# A nanobody against a bacterial VOC domain-containing protein

The target, a bacterial VOC domain-containing protein: MNGQVTYFELPSTDIDATQQFWGSLFGWKFNEGNFPGYSMIQGSEPMGGSPHDDATRHPRIYFAVDDIAAAVSRVRELGGTAEDPVTIPSGLFAHCKDDQGVEFSLSQQA

The starting nanobody: DVQLQESGGGLVQAGGSLRLSCAASGSILSALISGWWRQAPGKEREFVARINRSGNTYLADSVKGRFTISIDSAENTLALQMNRLKPEDTAVYYCFAFFMDIYWGQGTQVTVSS

Co-folded model of the target and the binder:
Amino acid sequence: MNGQVTYFELPSTDIDATQQFWGSLFGWKFNEGNFPGYSMIQGSEPMGGSPHDDATRHPRIYFAVDDIAAAVSRVRELGGTAEDPVTIPSGLFAHCKDDQGVEFSLSQQA
Amino acid sequence: DVQLQESGGGLVQAGGSLRLSCAASGSILSALISGWWRQAPGKEREFVARINRSGNTYLADSVKGRFTISIDSAENTLALQMNRLKPEDTAVYYCFAFFMDIYWGQGTQVTVSS
């Protein structure tokens, strides 16, 4: 199966404050991509992102899987919920919740 | 692959309204961010609006109060409601979705006549 953390999100309501805190703590840099409202985190391992204007107060975690279709089916069998996988050039991912509603996501490398 | 397709563009009189939709071949609800950019003739692309997974929206100053962005989870579409349209809103409107990589639609023409 796998289960290694491969990506994470740190939601932010004040991106300047977020950059100051995490930059001071770990030396991470927060760089906006091709659009407003999301920053990529450079310097962390694994790499992560920070959605802007997001009131969520917990990280979102992405776990690697070897076979996302099998993993999605297994999440559902265990009493969780899973969206159908989305195909992107770098692989696949699916947003999930465990059987208590804890949010997580699965990703499969191409 | 994720493919995006816009619809709802067209010709409208100034002061009128249009509603654009963007459908994804995957799930638009799965996008980390989705939204709209536009490009008027002879100009660079201009950001219009975006919505994140938490439902938080951000709109460009030029469209605040006139445009609304939303996700219709039942139809798996991203929508842009455009009210009180002005000739300056004339552009090709592109939806985008970010799934750790950015994906663009092919664009839909909106023309606002005075």

The site combines strands bearing target Tyr7, Tyr38, Tyr62, Phe93 and His95 with loops around Phe35, Asp53 and Ile88. The nanobody approaches it with all three CDRs and some framework. Residues are numbered sequentially along each chain, without an antibody numbering scheme. All structures and binding outcomes here are computed, and none has been measured experimentally.

Every round edits the current lead, which at first is the starting nanobody.

## CDR3 and the target's Val86–Ser90 loop

In round 1, Phe99Met/Ile102Ser makes the predicted interaction weaker. In the current lead, binder Phe99 rests against target Val86, Ile88 and Phe93, while binder Ile102 lies on target Phe35. The variant cannot be placed reliably, so its contacts are unknown. Trading a rigid ring for a flexible chain could cost packing, as could trading a hydrophobe for a small polar group, but the two edits cannot be separated.

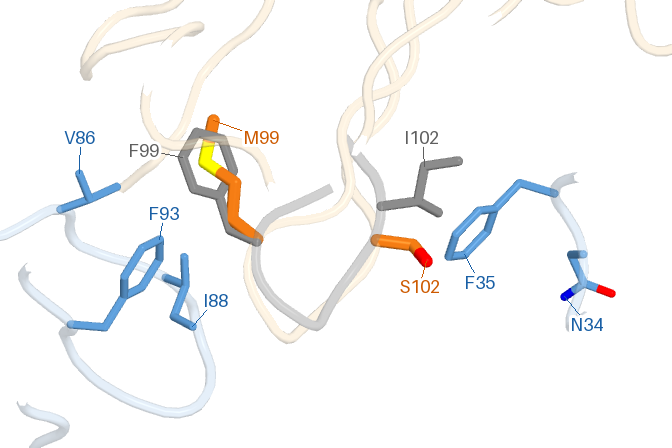
Phe99Met/Ile102Ser near target Phe35, Val86, Ile88 and Phe93, with old side chains gray, new ones orange and target residues blue. Each close-up shows one of several predicted models, with close polar atoms joined by dashes; the text counts only contacts that most of the models share.

Round 2 tries Tyr103Phe, which has essentially no effect on predicted binding. Either ring sits against target Ile88 and Pro89, suggesting that the hydroxyl adds little in this setting. The current lead keeps its tyrosine.

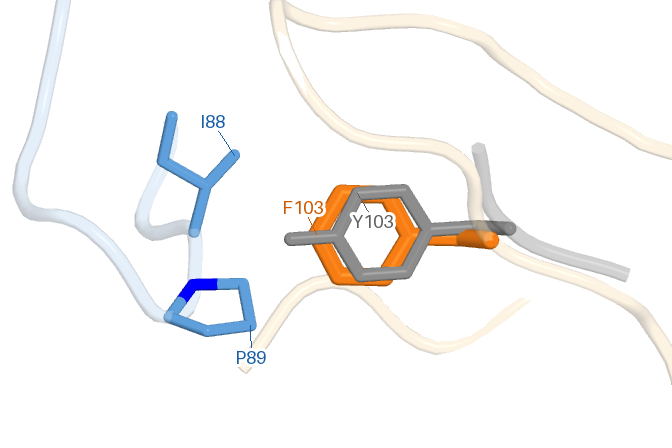
Tyr103Phe beside target Ile88 and Pro89.

Introducing Asp101Glu in round 3 leaves the computed affinity about where it was. The aspartate only grazes target Ser90, and the longer glutamate grazes Pro89 and Ser90. Neither acid finds a charged partner, and the edit is not kept.

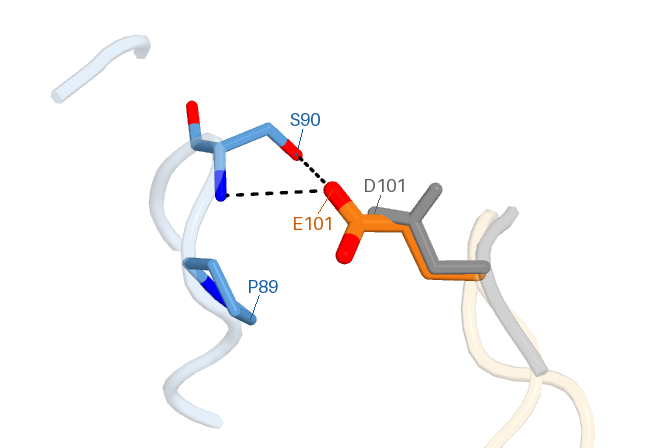
Asp101Glu near target Pro89 and Ser90.

Round 4, Phe99Ile, is predicted to be detrimental. It removes the ring that meets target Val86, Ile88 and Phe93, and no dependable binding geometry emerges. Since isoleucine is also hydrophobic, I infer that this position needs more than a greasy side chain, perhaps the flat shape of a ring.

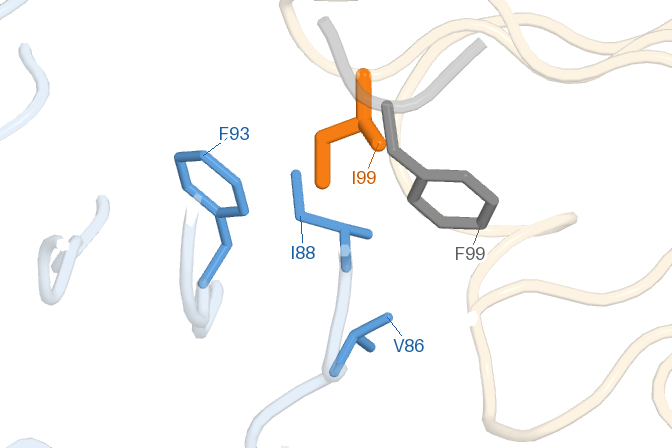
Phe99Ile among target Val86, Ile88 and Phe93.

## CDR1 and CDR3 around Val86 and Phe93

In round 5, Ile28Thr/Asp101Thr greatly increases the predicted affinity and becomes the current lead. The local changes are modest. In CDR1, Ile28 has no steady partner and Thr28 just reaches target Val86. In CDR3, position 101 exchanges a glancing contact with target Ser90 for one with Pro89.

More happens elsewhere. Binder Leu32 gains packing with target Phe93, and binder Phe99 with target Tyr62. Binder Val2 now rests against target Thr87 instead of hydrogen bonding to its backbone, and binder Ser30 loses its hydrogen bonds to target Glu83 and His95. The nanobody seems to settle differently, favoring nonpolar contact. Shedding an idle hydrophobe or an unpaired charge might allow that, but neither edit can take the credit alone.

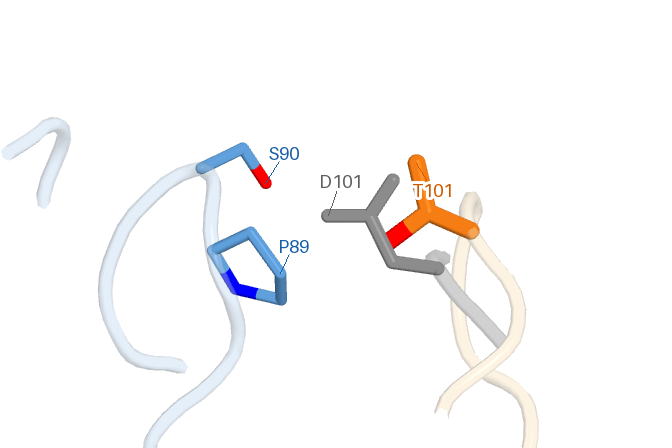
Asp101Thr near target Pro89 and Ser90.

Round 6 gives Ala31His/Thr101Tyr, whose affinity is estimated to be lower than that of the current lead. In CDR1, Ala31 only brushes target Glu83, Phe93 and His95, whereas His31 presses against Val86 and Phe93. Tyr101 lies against target Ser90, replacing the threonine's light touch on Pro89. Both larger residues make firmer contact, yet binder Leu32 loses target Phe93, so the added bulk may displace existing packing. Both edits are dropped.

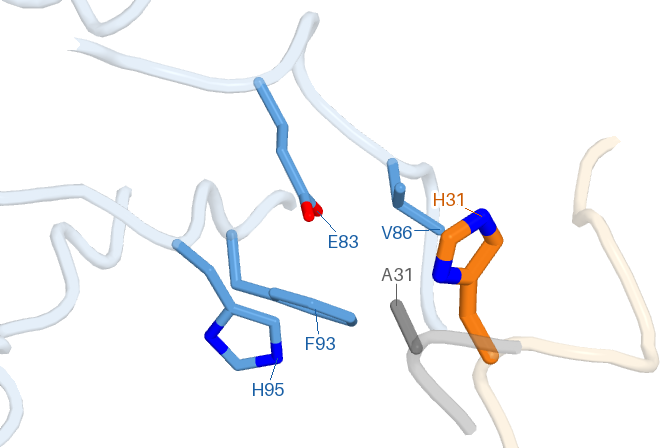
Ala31His among target Glu83, Val86, Phe93 and His95.

## The target's Phe35 and Asp53 loops

Round 7, Phe96Leu, makes the modelled interaction much weaker. Binder Phe96, at the base of CDR3, lies against target Phe35, and with leucine the complex has no trustworthy arrangement. The broad aromatic face probably supports the target's ring, or the shape of CDR3, in a way leucine cannot.

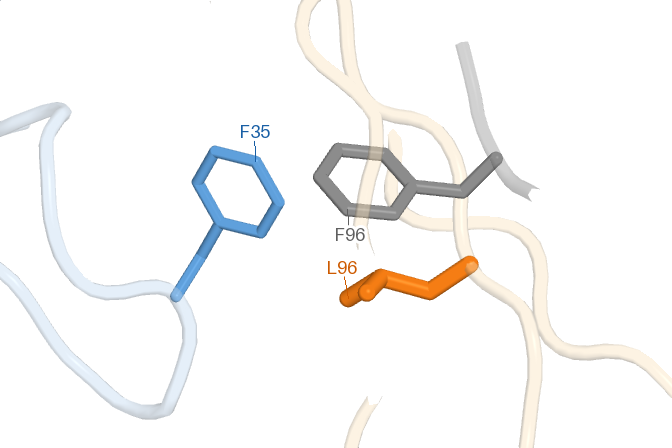
Phe96Leu beside target Phe35.

In round 8, Asn52Tyr sharply weakens predicted binding. This CDR2 asparagine hydrogen bonds to the backbone of target His52 and Asp53. The variant's position on the target is uncertain, but a short amide suits such a close approach to main chain, and tyrosine is probably too large to reproduce it.

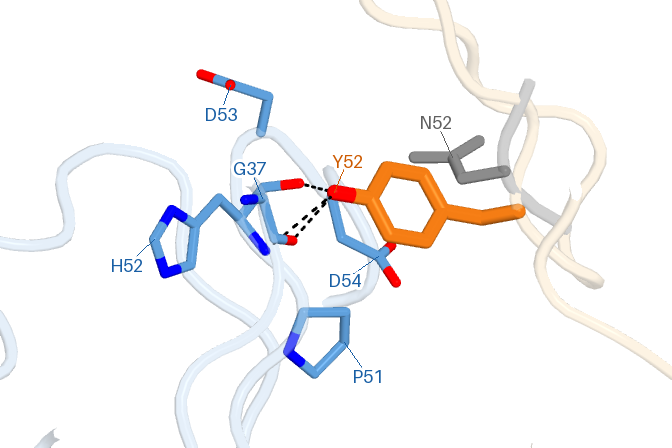
Asn52Tyr near target Gly37, Pro51, His52, Asp53 and Asp54.

Introducing Ala31Leu/Arg50Ile in round 9 lowers the computed affinity greatly. In CDR2, Arg50 forms a salt bridge with target Asp53 and a hydrogen bond to the backbone of target Pro36. Isoleucine can make neither, and leans on target Phe35 and Pro36 instead. Leu31 turns the alanine's glancing contacts into packing with target Phe93.

The surroundings shift too. Binder Tyr58 gains contact with target Gly37 and a hydrogen bond to Asp53, and binder Ile102 meets target Phe35. Meanwhile binder Leu32 loses target Phe93, binder Phe47 loses target Phe35, and binder Asn52 loses its bond to the target Asp53 backbone. The missing salt bridge is a plausible cause, though not an isolated one: as in round 6, Leu32 also gives way in a variant with a larger residue 31. The current lead stands.

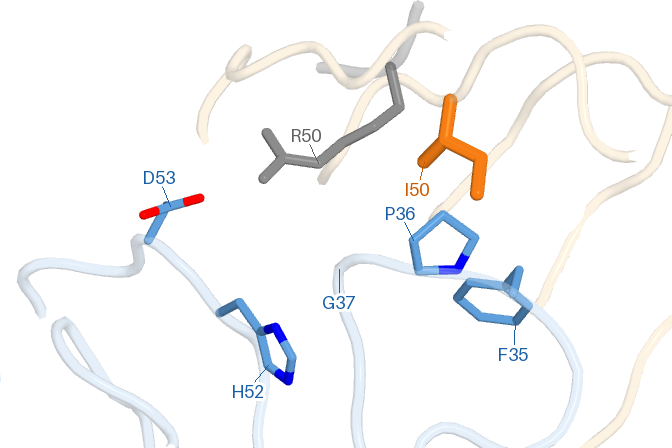
Arg50Ile near target Phe35, Pro36, Gly37, His52 and Asp53.

## The aromatic residues of CDR3

Round 10 returns to Tyr103Phe, which is now predicted to be beneficial and joins the current lead. Both rings lie against target Pro89, so the contacts do not explain the gain. The same edit is neutral in round 2, which suggests that its value depends on the setting created by Ile28Thr/Asp101Thr.

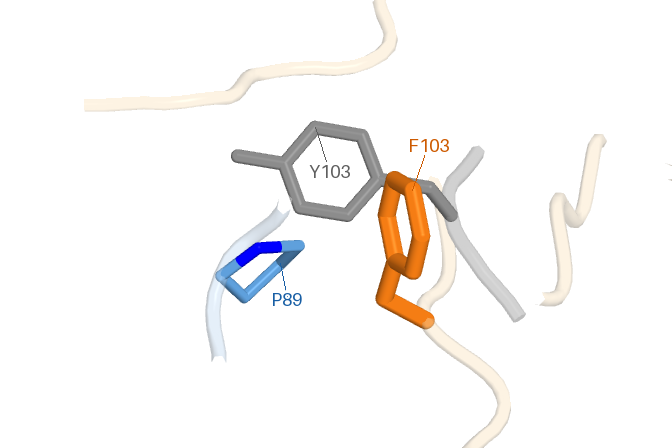
Tyr103Phe beside target Pro89.

In round 11, Phe98Leu greatly decreases the predicted affinity. Binder Phe98 contacts target Phe35 and Tyr38, and the leucine variant yields no credible docking. As at position 96, an aliphatic side chain seems a poor substitute for a ring in this aromatic cluster.

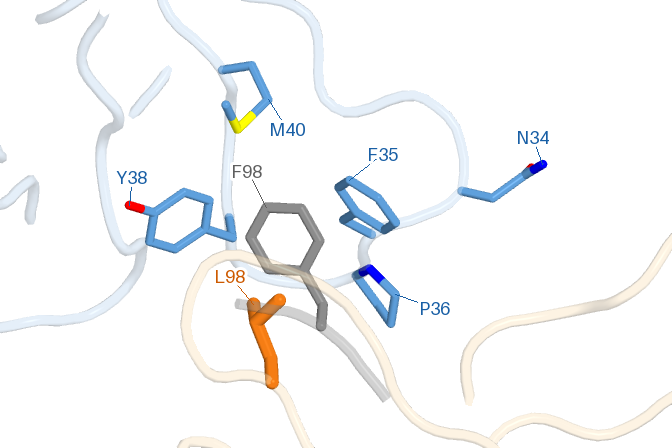
Phe98Leu near target Asn34, Phe35, Pro36, Tyr38 and Met40.

Round 12 gives Phe99His, with an estimated affinity above that of the current lead, and the edit is carried forward. Histidine has the same partners as phenylalanine: target Tyr62, Ile88 and Phe93. It keeps the flat ring that methionine and isoleucine lack. A smaller, more polar ring may sit more comfortably beside Tyr62, but no new hydrogen bond appears to account for the gain.

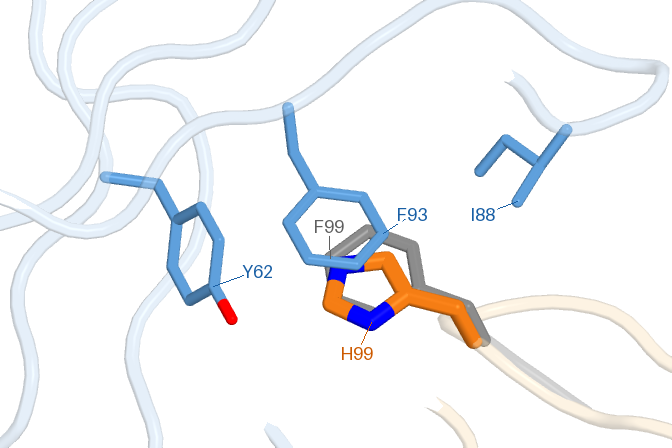
Phe99His among target Tyr62, Ile88 and Phe93.

## CDR1 beside Val86 and Thr87

In round 13, Thr28Leu makes the predicted interaction weaker. Binder Thr28 by now rests properly against target Val86, and leucine does too, so the contacts leave the loss unexplained. With isoleucine also absent from the improved lead, a small polar side chain may suit this part of CDR1 better than a larger hydrophobe. Threonine stays.

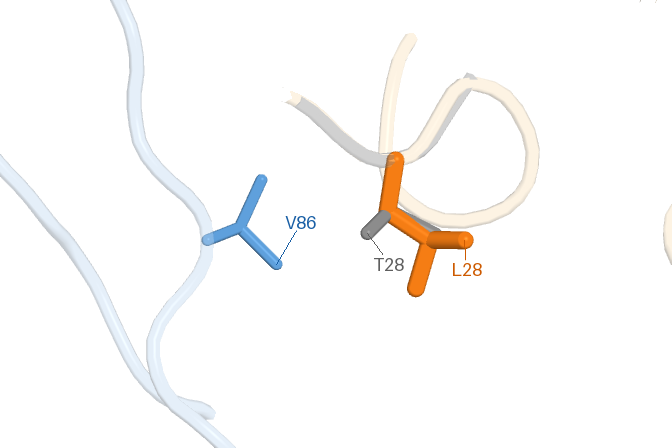
Thr28Leu beside target Val86.

Round 14, Ser27Asn, weakens modelled binding. Asparagine preserves the serine's hydrogen bond to the backbone of target Thr87 and adds packing against that residue. However, binder Thr28 and Ala31 both lose target Val86. The longer side chain may hold CDR1 away from the surface, and serine is retained.

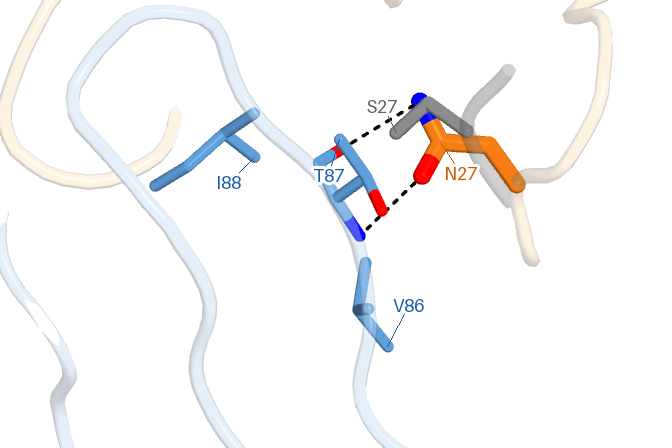
Ser27Asn near target Val86, Thr87 and Ile88.

## CDR3 and CDR2 across the site

Introducing Phe96Leu/His99Tyr in round 15 lowers the expected affinity greatly. The edits replace the ring against target Phe35 and enlarge the one among target Tyr62, Ile88 and Phe93, and the resulting complex cannot be modelled with confidence. Phe96Leu alone does comparable harm in round 7, so this says little about tyrosine at position 99. Neither edit is kept.

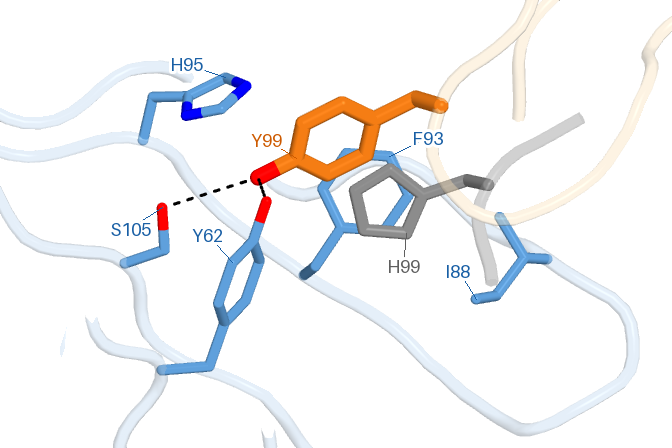
His99Tyr near target Tyr62, Ile88, Phe93, His95 and Ser105.

In round 16, Asn56Glu/Phe103Leu is predicted to be strongly detrimental. In CDR2, Asn56 hydrogen bonds to the backbone of target Asp53, while glutamate only skims that residue and brings a like charge toward it. Binder Phe103 covers target Ile88 and Pro89, but leucine keeps only Pro89. Binder Asn52 also loses its bond to the target Asp53 backbone, and binder Thr28 loses target Val86. Both sides of the interface loosen, and either edit could be responsible. The current lead is unchanged.

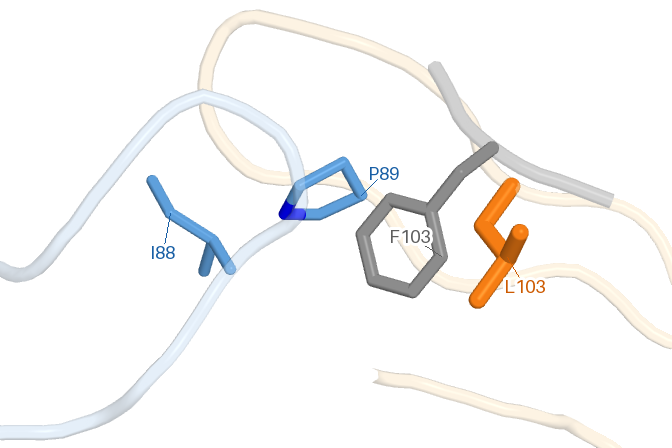
Phe103Leu beside target Ile88 and Pro89.

## What the target wants from a binder

The best design is the lead from round 12, carrying Ile28Thr/Phe99His/Asp101Thr/Tyr103Phe. Its interface is modelled with confidence, and it is predicted to bind far better than the starting nanobody.

Its sequence: DVQLQESGGGLVQAGGSLRLSCAASGSTLSALISGWWRQAPGKEREFVARINRSGNTYLADSVKGRFTISIDSAENTLALQMNRLKPEDTAVYYCFAFHMTIFWGQGTQVTVSS

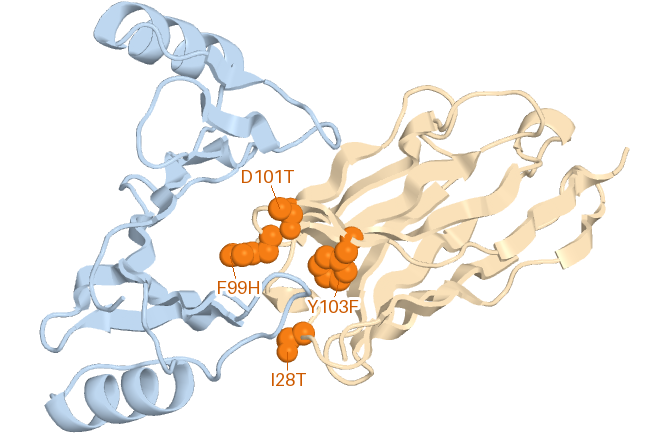
The final complex, with the target pale blue, the binder pale orange and side chains that differ from the start as orange spheres.

The predictions favor an aromatic core in CDR3. Binder Phe96 and Phe98 meet target Phe35, with Phe98 also reaching Tyr38, and leucine is a poor replacement at either position. Binder position 99 appears to need a flat ring among target Tyr62, Ile88 and Phe93, with histidine the best tried. Phenylalanine at binder position 103 suits target Ile88 and Pro89 once the threonines at 28 and 101 are present.

Around target Asp53, the predictions favor keeping CDR2 polar, with Arg50 for the salt bridge and the short amides of Asn52 and Asn56 for the backbone. Only position 52 is tested alone. Along target Val86, Thr87 and Phe93, they favor the compact binder residues Ser27, Thr28 and Ala31, which leave room for Leu32.

They argue against aliphatic replacements for the CDR3 rings, extra bulk in CDR1 or at binder position 52, and, less certainly, an acid facing target Asp53. A new contact at the edited residue is no guarantee of better predicted binding, because it often comes with the loss of a neighbor's.